Engineer: How does an antibody grip a site made largely of loops, rich in glycine, small polar side chains and scattered charges? The target is a gp53-like domain-containing protein from Enterobacteriaceae.

Target sequence: LAAASGVLSNSGWAKFPLIGGITLIAQWGRWEGGVTSTTYKCDITFPVVFPAACFGVYSSAGVRASDYDYVPVYRTLRQAVSIGYPTKTGVNAQFFLDDTLPGNSRMFTWFAIGY

Starting Fv: VH: EVQLVQSGPELKKPGASVKVSCKASGYTLNKGTLNWVRQAPGQGLEWMGWIYLRYSKTTYADDFKGRFVFSLDTSVSTAYLQISSLKAEDTAVYYCERIYDGSNWGQGTLVTVSS VL: DIQVTQSPSSLSASVGDRVTITCITSTDIGHNLNWYQQKPGKVPKLLISGANQLEPGVPSRFSGSGSGTDFTLTISSLQPEDVATYYCLQHYGKPYTFGQGTKVEIK

A model of the two together, with the target as the first chain:
Amino acid sequence: LAAASGVLSNSGWAKFPLIGGITLIAQWGRWEGGVTSTTYKCDITFPVVFPAACFGVYSSAGVRASDYDYVPVYRTLRQAVSIGYPTKTGVNAQFFLDDTLPGNSRMFTWFAIGY
Amino acid sequence: EVQLVQSGPELKKPGASVKVSCKASGYTLNKGTLNWVRQAPGQGLEWMGWIYLRYSKTTYADDFKGRFVFSLDTSVSTAYLQISSLKAEDTAVYYCERIYDGSNWGQGTLVTVSS
Amino acid sequence: DIQVTQSPSSLSASVGDRVTITCITSTDIGHNLNWYQQKPGKVPKLLISGANQLEPGVPSRFSGSGSGTDFTLTISSLQPEDVATYYCLQHYGKPYTFGQGTKVEIK
């Protein structure tokens, strides 16, 4: 098998060659910002293009750890990310919040897998 | 039609105190963030701090710790900025700004401190 | 404190010109940058939040770009009503800091 390759950072990717000439690709990212609205467009562009298909995109909404001092926001406020139908290059997404947080507390992470 | 209405202009002598009010019409101040921003005559904008409305949690920029106090009375939908031991350099327009599904600014309150 | 260096401090351009204003921050702030417009004698108005998200009611000739440390506000075709001072604000780290402002005028 060919060797695996990738870029390992907060927004990155890894390629895993498989038997039969197929390469499995995992990709991920982190979005931080956006505090003025209870809804945000946060569309995702993948670091690399999936040559054939994206099997799915998975996400988790969160807060930056330093904001625990404001009240345990992750325990008291609801937040969600809606993920649309993925393409080879990305997916539309929208962030939903119960309330705005002071400053920079909004974050979500995502990962995608395909080939 | 959400509006923030601030109290009127104040003329004060050095050493006095002033209390600026910022009243919300049409809703209760219990979601989002209320910022206080000042603008000295002919100068740029300066962030003073905020109150996170849901939990009444205040944060002050270092230059505004001590003499500047933010408070909130949700029963009358009004936020307050109190400045004690006024100095000539406190002469400025003081704005309140609420961030919740956008940004709403009060009209500003001119505080003039002169002998 | 996170320093925000806004440039230029002023500019003069003709109606229809593309206008570009930049803010550079002393540390990576992700998308935690707002752009405000203050017309002469008026209160400030939020134009762009999250570095690139246009606020409701803001004309589409305004756009924001950048993340990390380098941020740009663009007015694609300057109009007479765009005469104002423009400020960026970083809201990643306390104290939040405004840029020094960019005064935009019509030639």

Analyst: Such a surface offers exposed backbone for hydrogen bonding, but each bond has to repay the loss of water. The structures and binding effects here are model predictions, and experiments might disagree. Numbering is sequential along each chain.

Engineer: What happens with heavy-chain Gly32Val + light-chain Asn32Asp?

Analyst: This candidate underperforms the parent in silico. Heavy-chain Gly32 hydrogen-bonds through its backbone to target Asp99, and light-chain Asn32 rests against target Gly33 and Asn104. No reliable pose emerges afterward, so crowding by valine and repulsion between aspartate and target Glu32 are only possibilities.

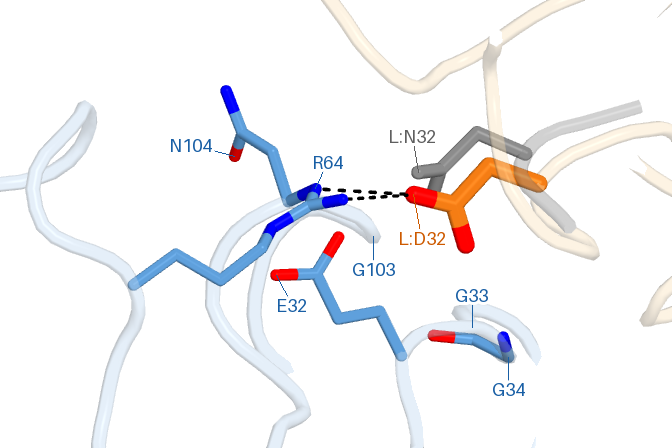
Light-chain Asn32Asp near target Glu32, Gly33 and Asn104, with the old side chain gray, the new one orange and target residues blue. Each close-up shows one of several predicted models, with close polar atoms joined by dashes; only those that persist from model to model count as bonds in the text.

Engineer: And heavy-chain Thr59Asp + light-chain Ser49Gly?

Analyst: It scores about level with the parent, which stays. Heavy-chain position 59 goes from no steady contact to grazing target Tyr70. Light-chain framework position 49 brushes target Thr36 before and after, adding only a slight touch on Tyr40. Both seem peripheral.

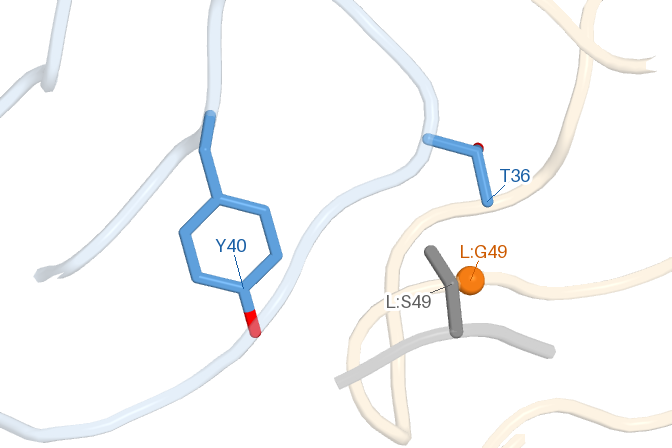
Light-chain Ser49Gly beside target Thr36 and Tyr40.

Engineer: What about heavy-chain Lys57Arg + light-chain Glu55Gly?

Analyst: Predicted binding is essentially unchanged, and the parent stands. Arginine, like lysine, skims target Asp69 and Tyr70. Glycine gives up the glutamate's hydrogen bond to target Thr36, perhaps offset by new light-chain bonds to target Tyr40.

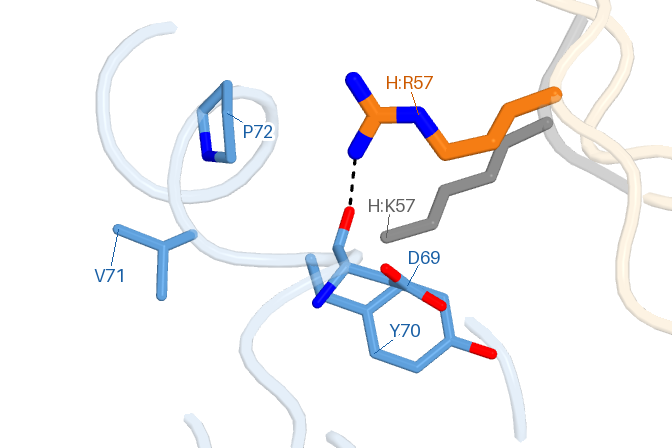
Heavy-chain Lys57Arg near target Asp69 and Tyr70.

Engineer: How does heavy-chain Gly32Leu + heavy-chain Tyr52Phe + light-chain Tyr92Trp fare?

Analyst: It scores below the parent. Heavy-chain Tyr52 originally lies against target Pro102, and light-chain Tyr92 against target Arg64 and Asn104; the new placement is uncertain. Both candidates replacing heavy-chain Gly32 lose ground, suggesting little room beside target Asp99, though neither isolates that substitution.

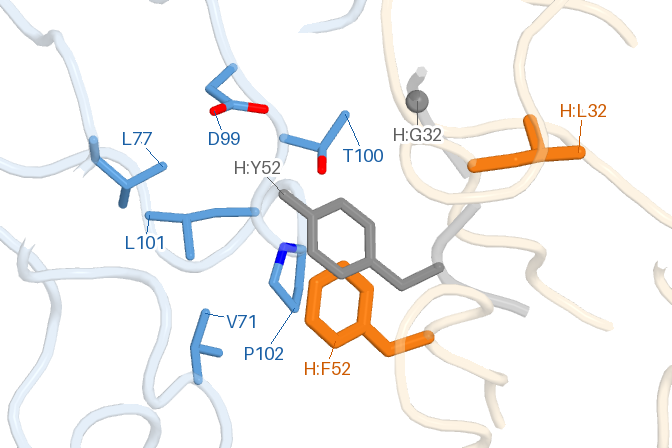
Heavy-chain Tyr52Phe + Gly32Leu around target Asp99, Thr100 and Pro102.

Engineer: And heavy-chain Ile99Tyr + light-chain Asn32Gln?

Analyst: A weaker binder is expected, with no dependable pose. Heavy-chain Ile99, in CDR-H3, touches target Thr36 and makes a backbone hydrogen bond to Thr100. A tyrosine ring may not fit there, or the longer glutamine may misplace its amide.

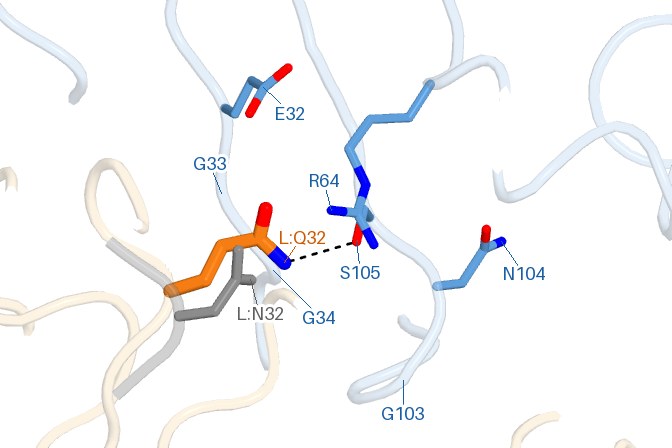
Light-chain Asn32Gln near target Gly33 and Asn104.

Engineer: What does light-chain Asn32His + Gln53Asn do?

Analyst: It outperforms the parent in silico and replaces it. In CDR-L1, histidine keeps the contact with target Gly33, trades Asn104 for Glu32 and Arg64, and hydrogen-bonds to Ser105. Its compact polar ring plausibly fills the space better. Light-chain Asn53 preserves glutamine's contacts with target Tyr40 and the Lys41 backbone. Heavy-chain contacts shift too, so credit remains shared.

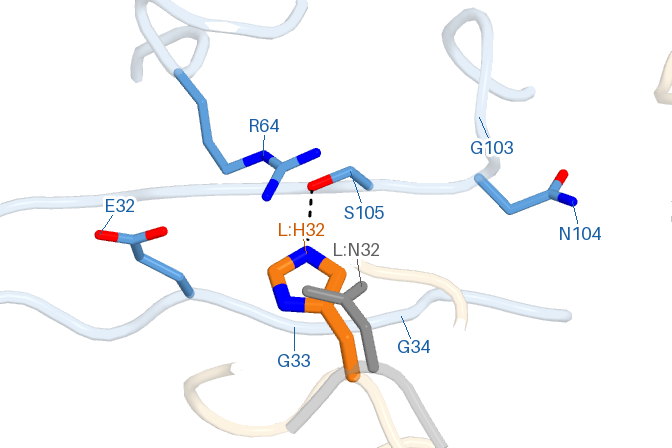
Light-chain Asn32His among target Glu32, Gly33, Arg64 and Ser105.

Engineer: How about heavy-chain Ser56Ala + heavy-chain Asp101Glu + light-chain Ile29Phe?

Analyst: This scores above the parent, and all three carry forward. In the parent, heavy-chain Asp101 has lost its starting hydrogen bonds to target Thr38. Glutamate restores them, touches target Ser37 and keeps the backbone bond to Thr36, probably thanks to its longer reach. The other positions make no steady target contact either way, though indirect effects are possible.

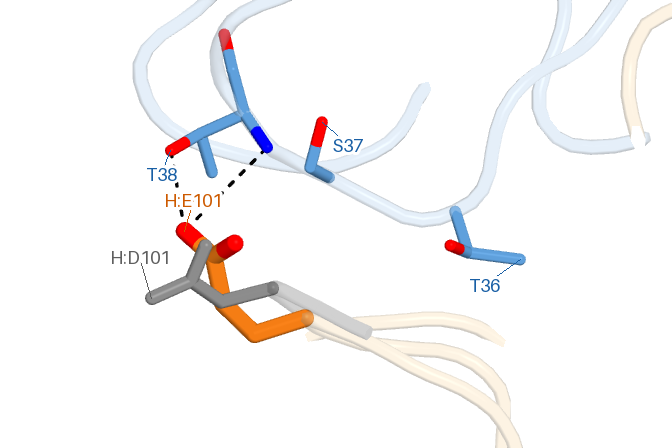
Heavy-chain Asp101Glu beside target Thr36, Ser37 and Thr38.

Engineer: And heavy-chain Ile99Leu + light-chain His32Arg?

Analyst: It falls far below the parent in silico. Heavy-chain Ile99 sits against target Thr36 and Asn104, and light-chain His32 beside target Arg64; the candidate cannot be placed with confidence. Leucine branches differently, and arginine could repel Arg64, but either might be responsible.

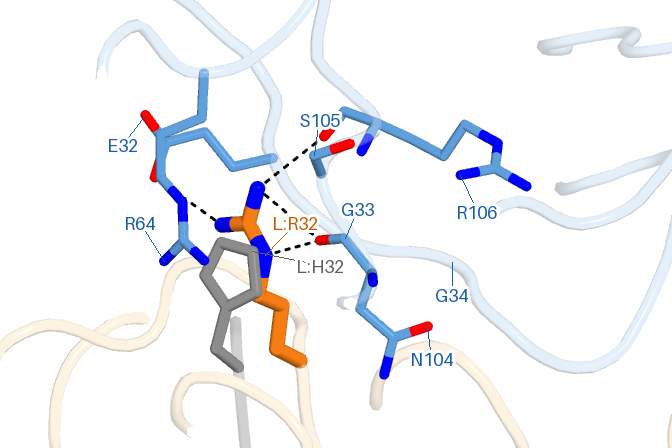
Light-chain His32Arg near target Glu32, Arg64 and Ser105.

Engineer: What comes of heavy-chain Lys57Arg + light-chain His91Asn?

Analyst: It is expected to be a stronger binder and becomes the parent. Heavy-chain Arg57 exchanges lysine's contact with target Tyr70 for glancing ones with Asp69 and Val73. Light-chain Asn91 loses histidine's hydrogen bond to the target Gly103 backbone and only skims Gly34 and Arg64. Heavy-chain Tyr100 regains target Asp99, but the contacts do not really explain the gain.

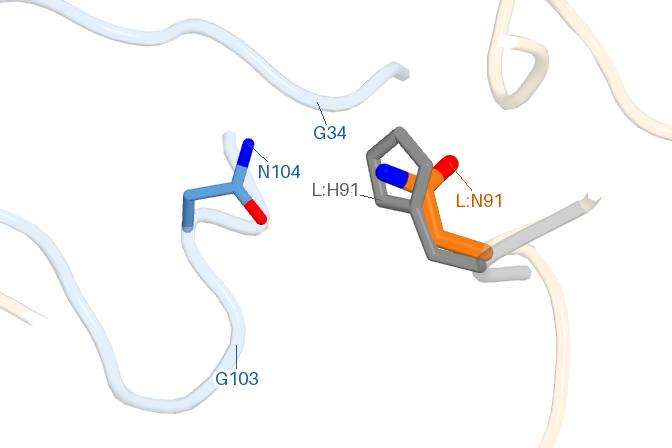
Light-chain His91Asn near target Gly34, Gly103 and Asn104.

Engineer: What about heavy-chain Tyr52Asp + light-chain His31Glu + light-chain Glu55His?

Analyst: It underperforms heavily in silico, without a trustworthy pose. In the parent, heavy-chain Tyr52 covers target Val73, Leu101 and Pro102, a greasy patch unlikely to welcome aspartate. Light-chain His31 lies against target Trp31 and pairs backbones with Glu32, whose charge could repel glutamate. Light-chain Glu55 bonds to target Thr36, but an earlier candidate tolerates losing that.

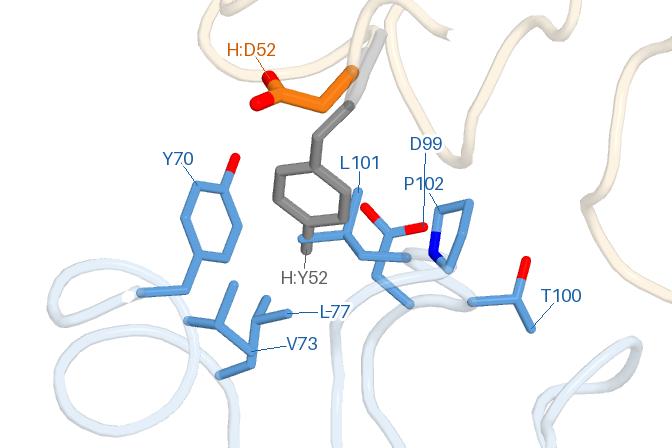
Heavy-chain Tyr52Asp near target Val73, Leu101 and Pro102.

Engineer: And heavy-chain Arg54Asp + light-chain His31Ile + light-chain Lys94Val?

Analyst: A much weaker binder is predicted, its placement unresolved. Heavy-chain Arg54 forms a salt bridge with target Asp99, so aspartate would set like charges together. Isoleucine cannot reproduce the side-chain hydrogen bond from light-chain His31 to target Trp31. Light-chain Lys94 merely grazes target Tyr70, making it a less likely cause.

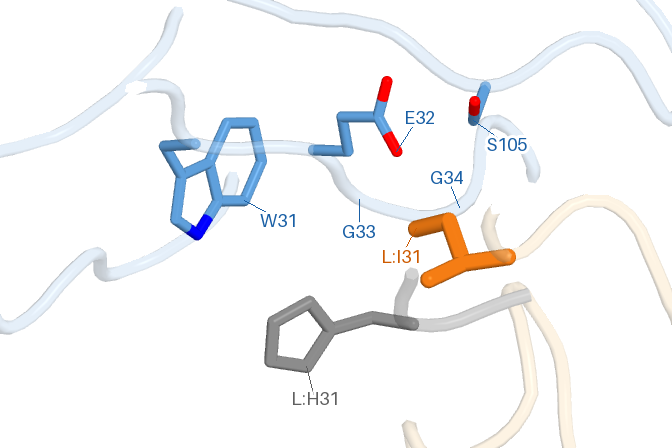
Light-chain His31Ile beside target Trp31 and Glu32.

Engineer: How does heavy-chain Tyr55Ile + light-chain Gly50Leu do?

Analyst: It scores far below the parent, and no clear pose emerges. Heavy-chain Tyr55 contacts target Val73 and hydrogen-bonds to Thr76, and isoleucine lacks its hydroxyl. Light-chain Gly50 bonds backbone to backbone with target Gly34, a close approach that leucine may obstruct.

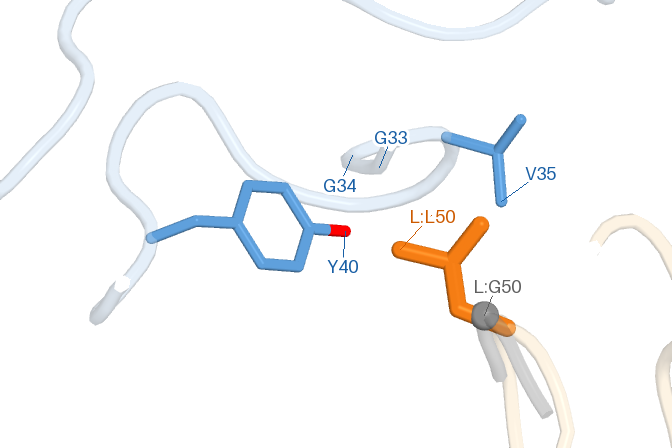
Light-chain Gly50Leu near target Gly34 and Tyr40.

Engineer: What about heavy-chain Thr33Gln + Glu101Tyr?

Analyst: In silico, it underperforms by a wide margin. Glutamine keeps threonine's hydrogen bond to the target Gly103 backbone. Tyrosine still touches target Thr38 but loses glutamate's hydrogen bonds to it and to Thr36, suggesting this polar loop prefers a carboxylate. The salt bridge from heavy-chain Arg54 to target Asp99 also disappears.

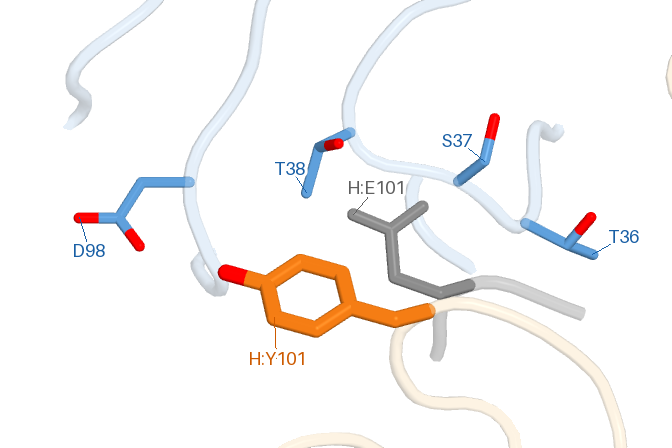
Heavy-chain Glu101Tyr beside target Thr36, Ser37 and Thr38.

Engineer: And heavy-chain Gly102Arg + light-chain Phe29Ala?

Analyst: Expected binding is much weaker. Arginine only brushes target Thr36, where glycine makes a backbone-to-backbone bond, and neighboring heavy-chain Glu101 loses its bond to the target Thr38 backbone. The added bulk may displace CDR-H3. Alanine drops a faint contact with target Glu32 and could also loosen CDR-L1.

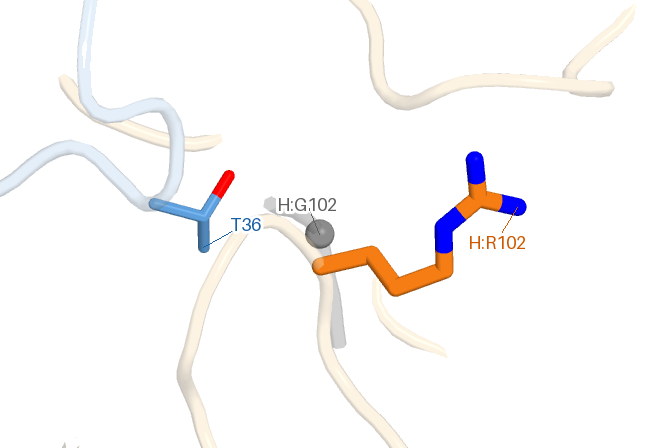
Heavy-chain Gly102Arg beside target Thr36.

Engineer: What happens with light-chain Tyr92Lys + Tyr96Ile?

Analyst: This candidate outperforms the parent in silico, and both substitutions stay. In CDR-L3, lysine keeps the backbone bond to target Arg64 and adds a salt bridge with Glu32, a plausible source of the gain. Position 96 moves from grazing target Gly103 to grazing Asn104, and its share is unknown.

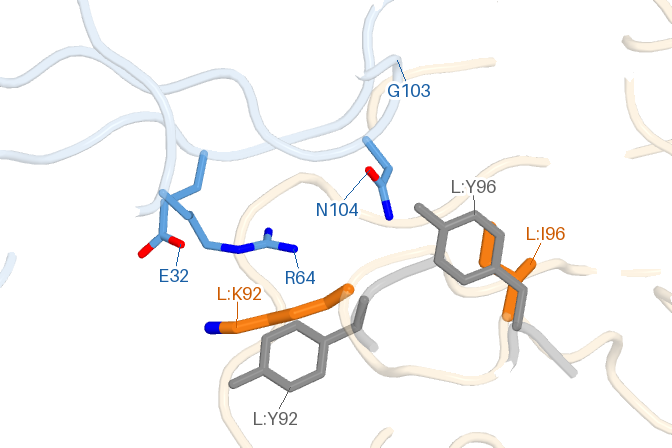
Light-chain Tyr92Lys + Tyr96Ile near target Glu32, Arg64, Gly103 and Asn104.

Engineer: Which design is best overall?

Analyst: That last one, which scores far above the start and has a confidently predicted interface. It carries heavy-chain Ser56Ala + Lys57Arg + Asp101Glu and light-chain Ile29Phe + Asn32His + Gln53Asn + His91Asn + Tyr92Lys + Tyr96Ile.

Final Fv: VH: EVQLVQSGPELKKPGASVKVSCKASGYTLNKGTLNWVRQAPGQGLEWMGWIYLRYARTTYADDFKGRFVFSLDTSVSTAYLQISSLKAEDTAVYYCERIYEGSNWGQGTLVTVSS VL: DIQVTQSPSSLSASVGDRVTITCITSTDFGHHLNWYQQKPGKVPKLLISGANNLEPGVPSRFSGSGSGTDFTLTISSLQPEDVATYYCLQNKGKPITFGQGTKVEIK

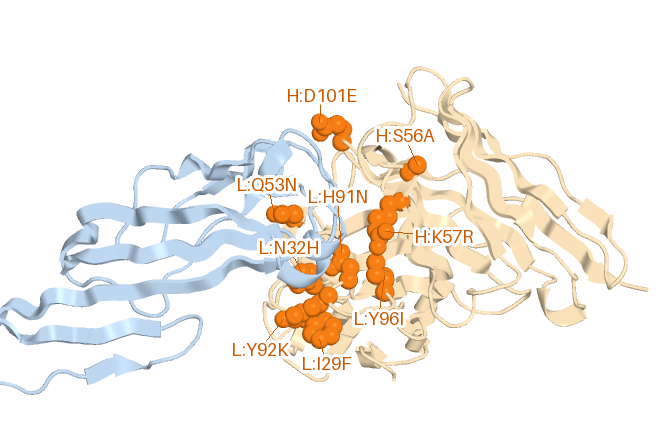
The final complex, with the target pale blue, the binder pale orange and side chains that differ from the start as orange spheres.

Engineer: So what does this target want from a binder?

Analyst: On the heavy chain, the predictions favor Glu101 bonding to the target's Thr36–Thr38 loop, Ile99 against target Thr36, Arg54 opposite target Asp99, and tyrosines at 52 and 55 over the patch around target Val71, Leu101 and Pro102. On the light chain, they favor histidines at 31 and 32 along target Trp31–Gly33, Lys92 opposite target Glu32, and a small amide at 53 by target Tyr40.

Because substitutions come in groups, individual preferences remain inferences. The predictions argue against placing acids near target Glu32 or Asp99, trading hydrogen-bonding side chains for greasy ones at the main polar contacts, and adding bulk at heavy-chain Gly32, heavy-chain Gly102 or light-chain Gly50, where the backbone itself meets the target.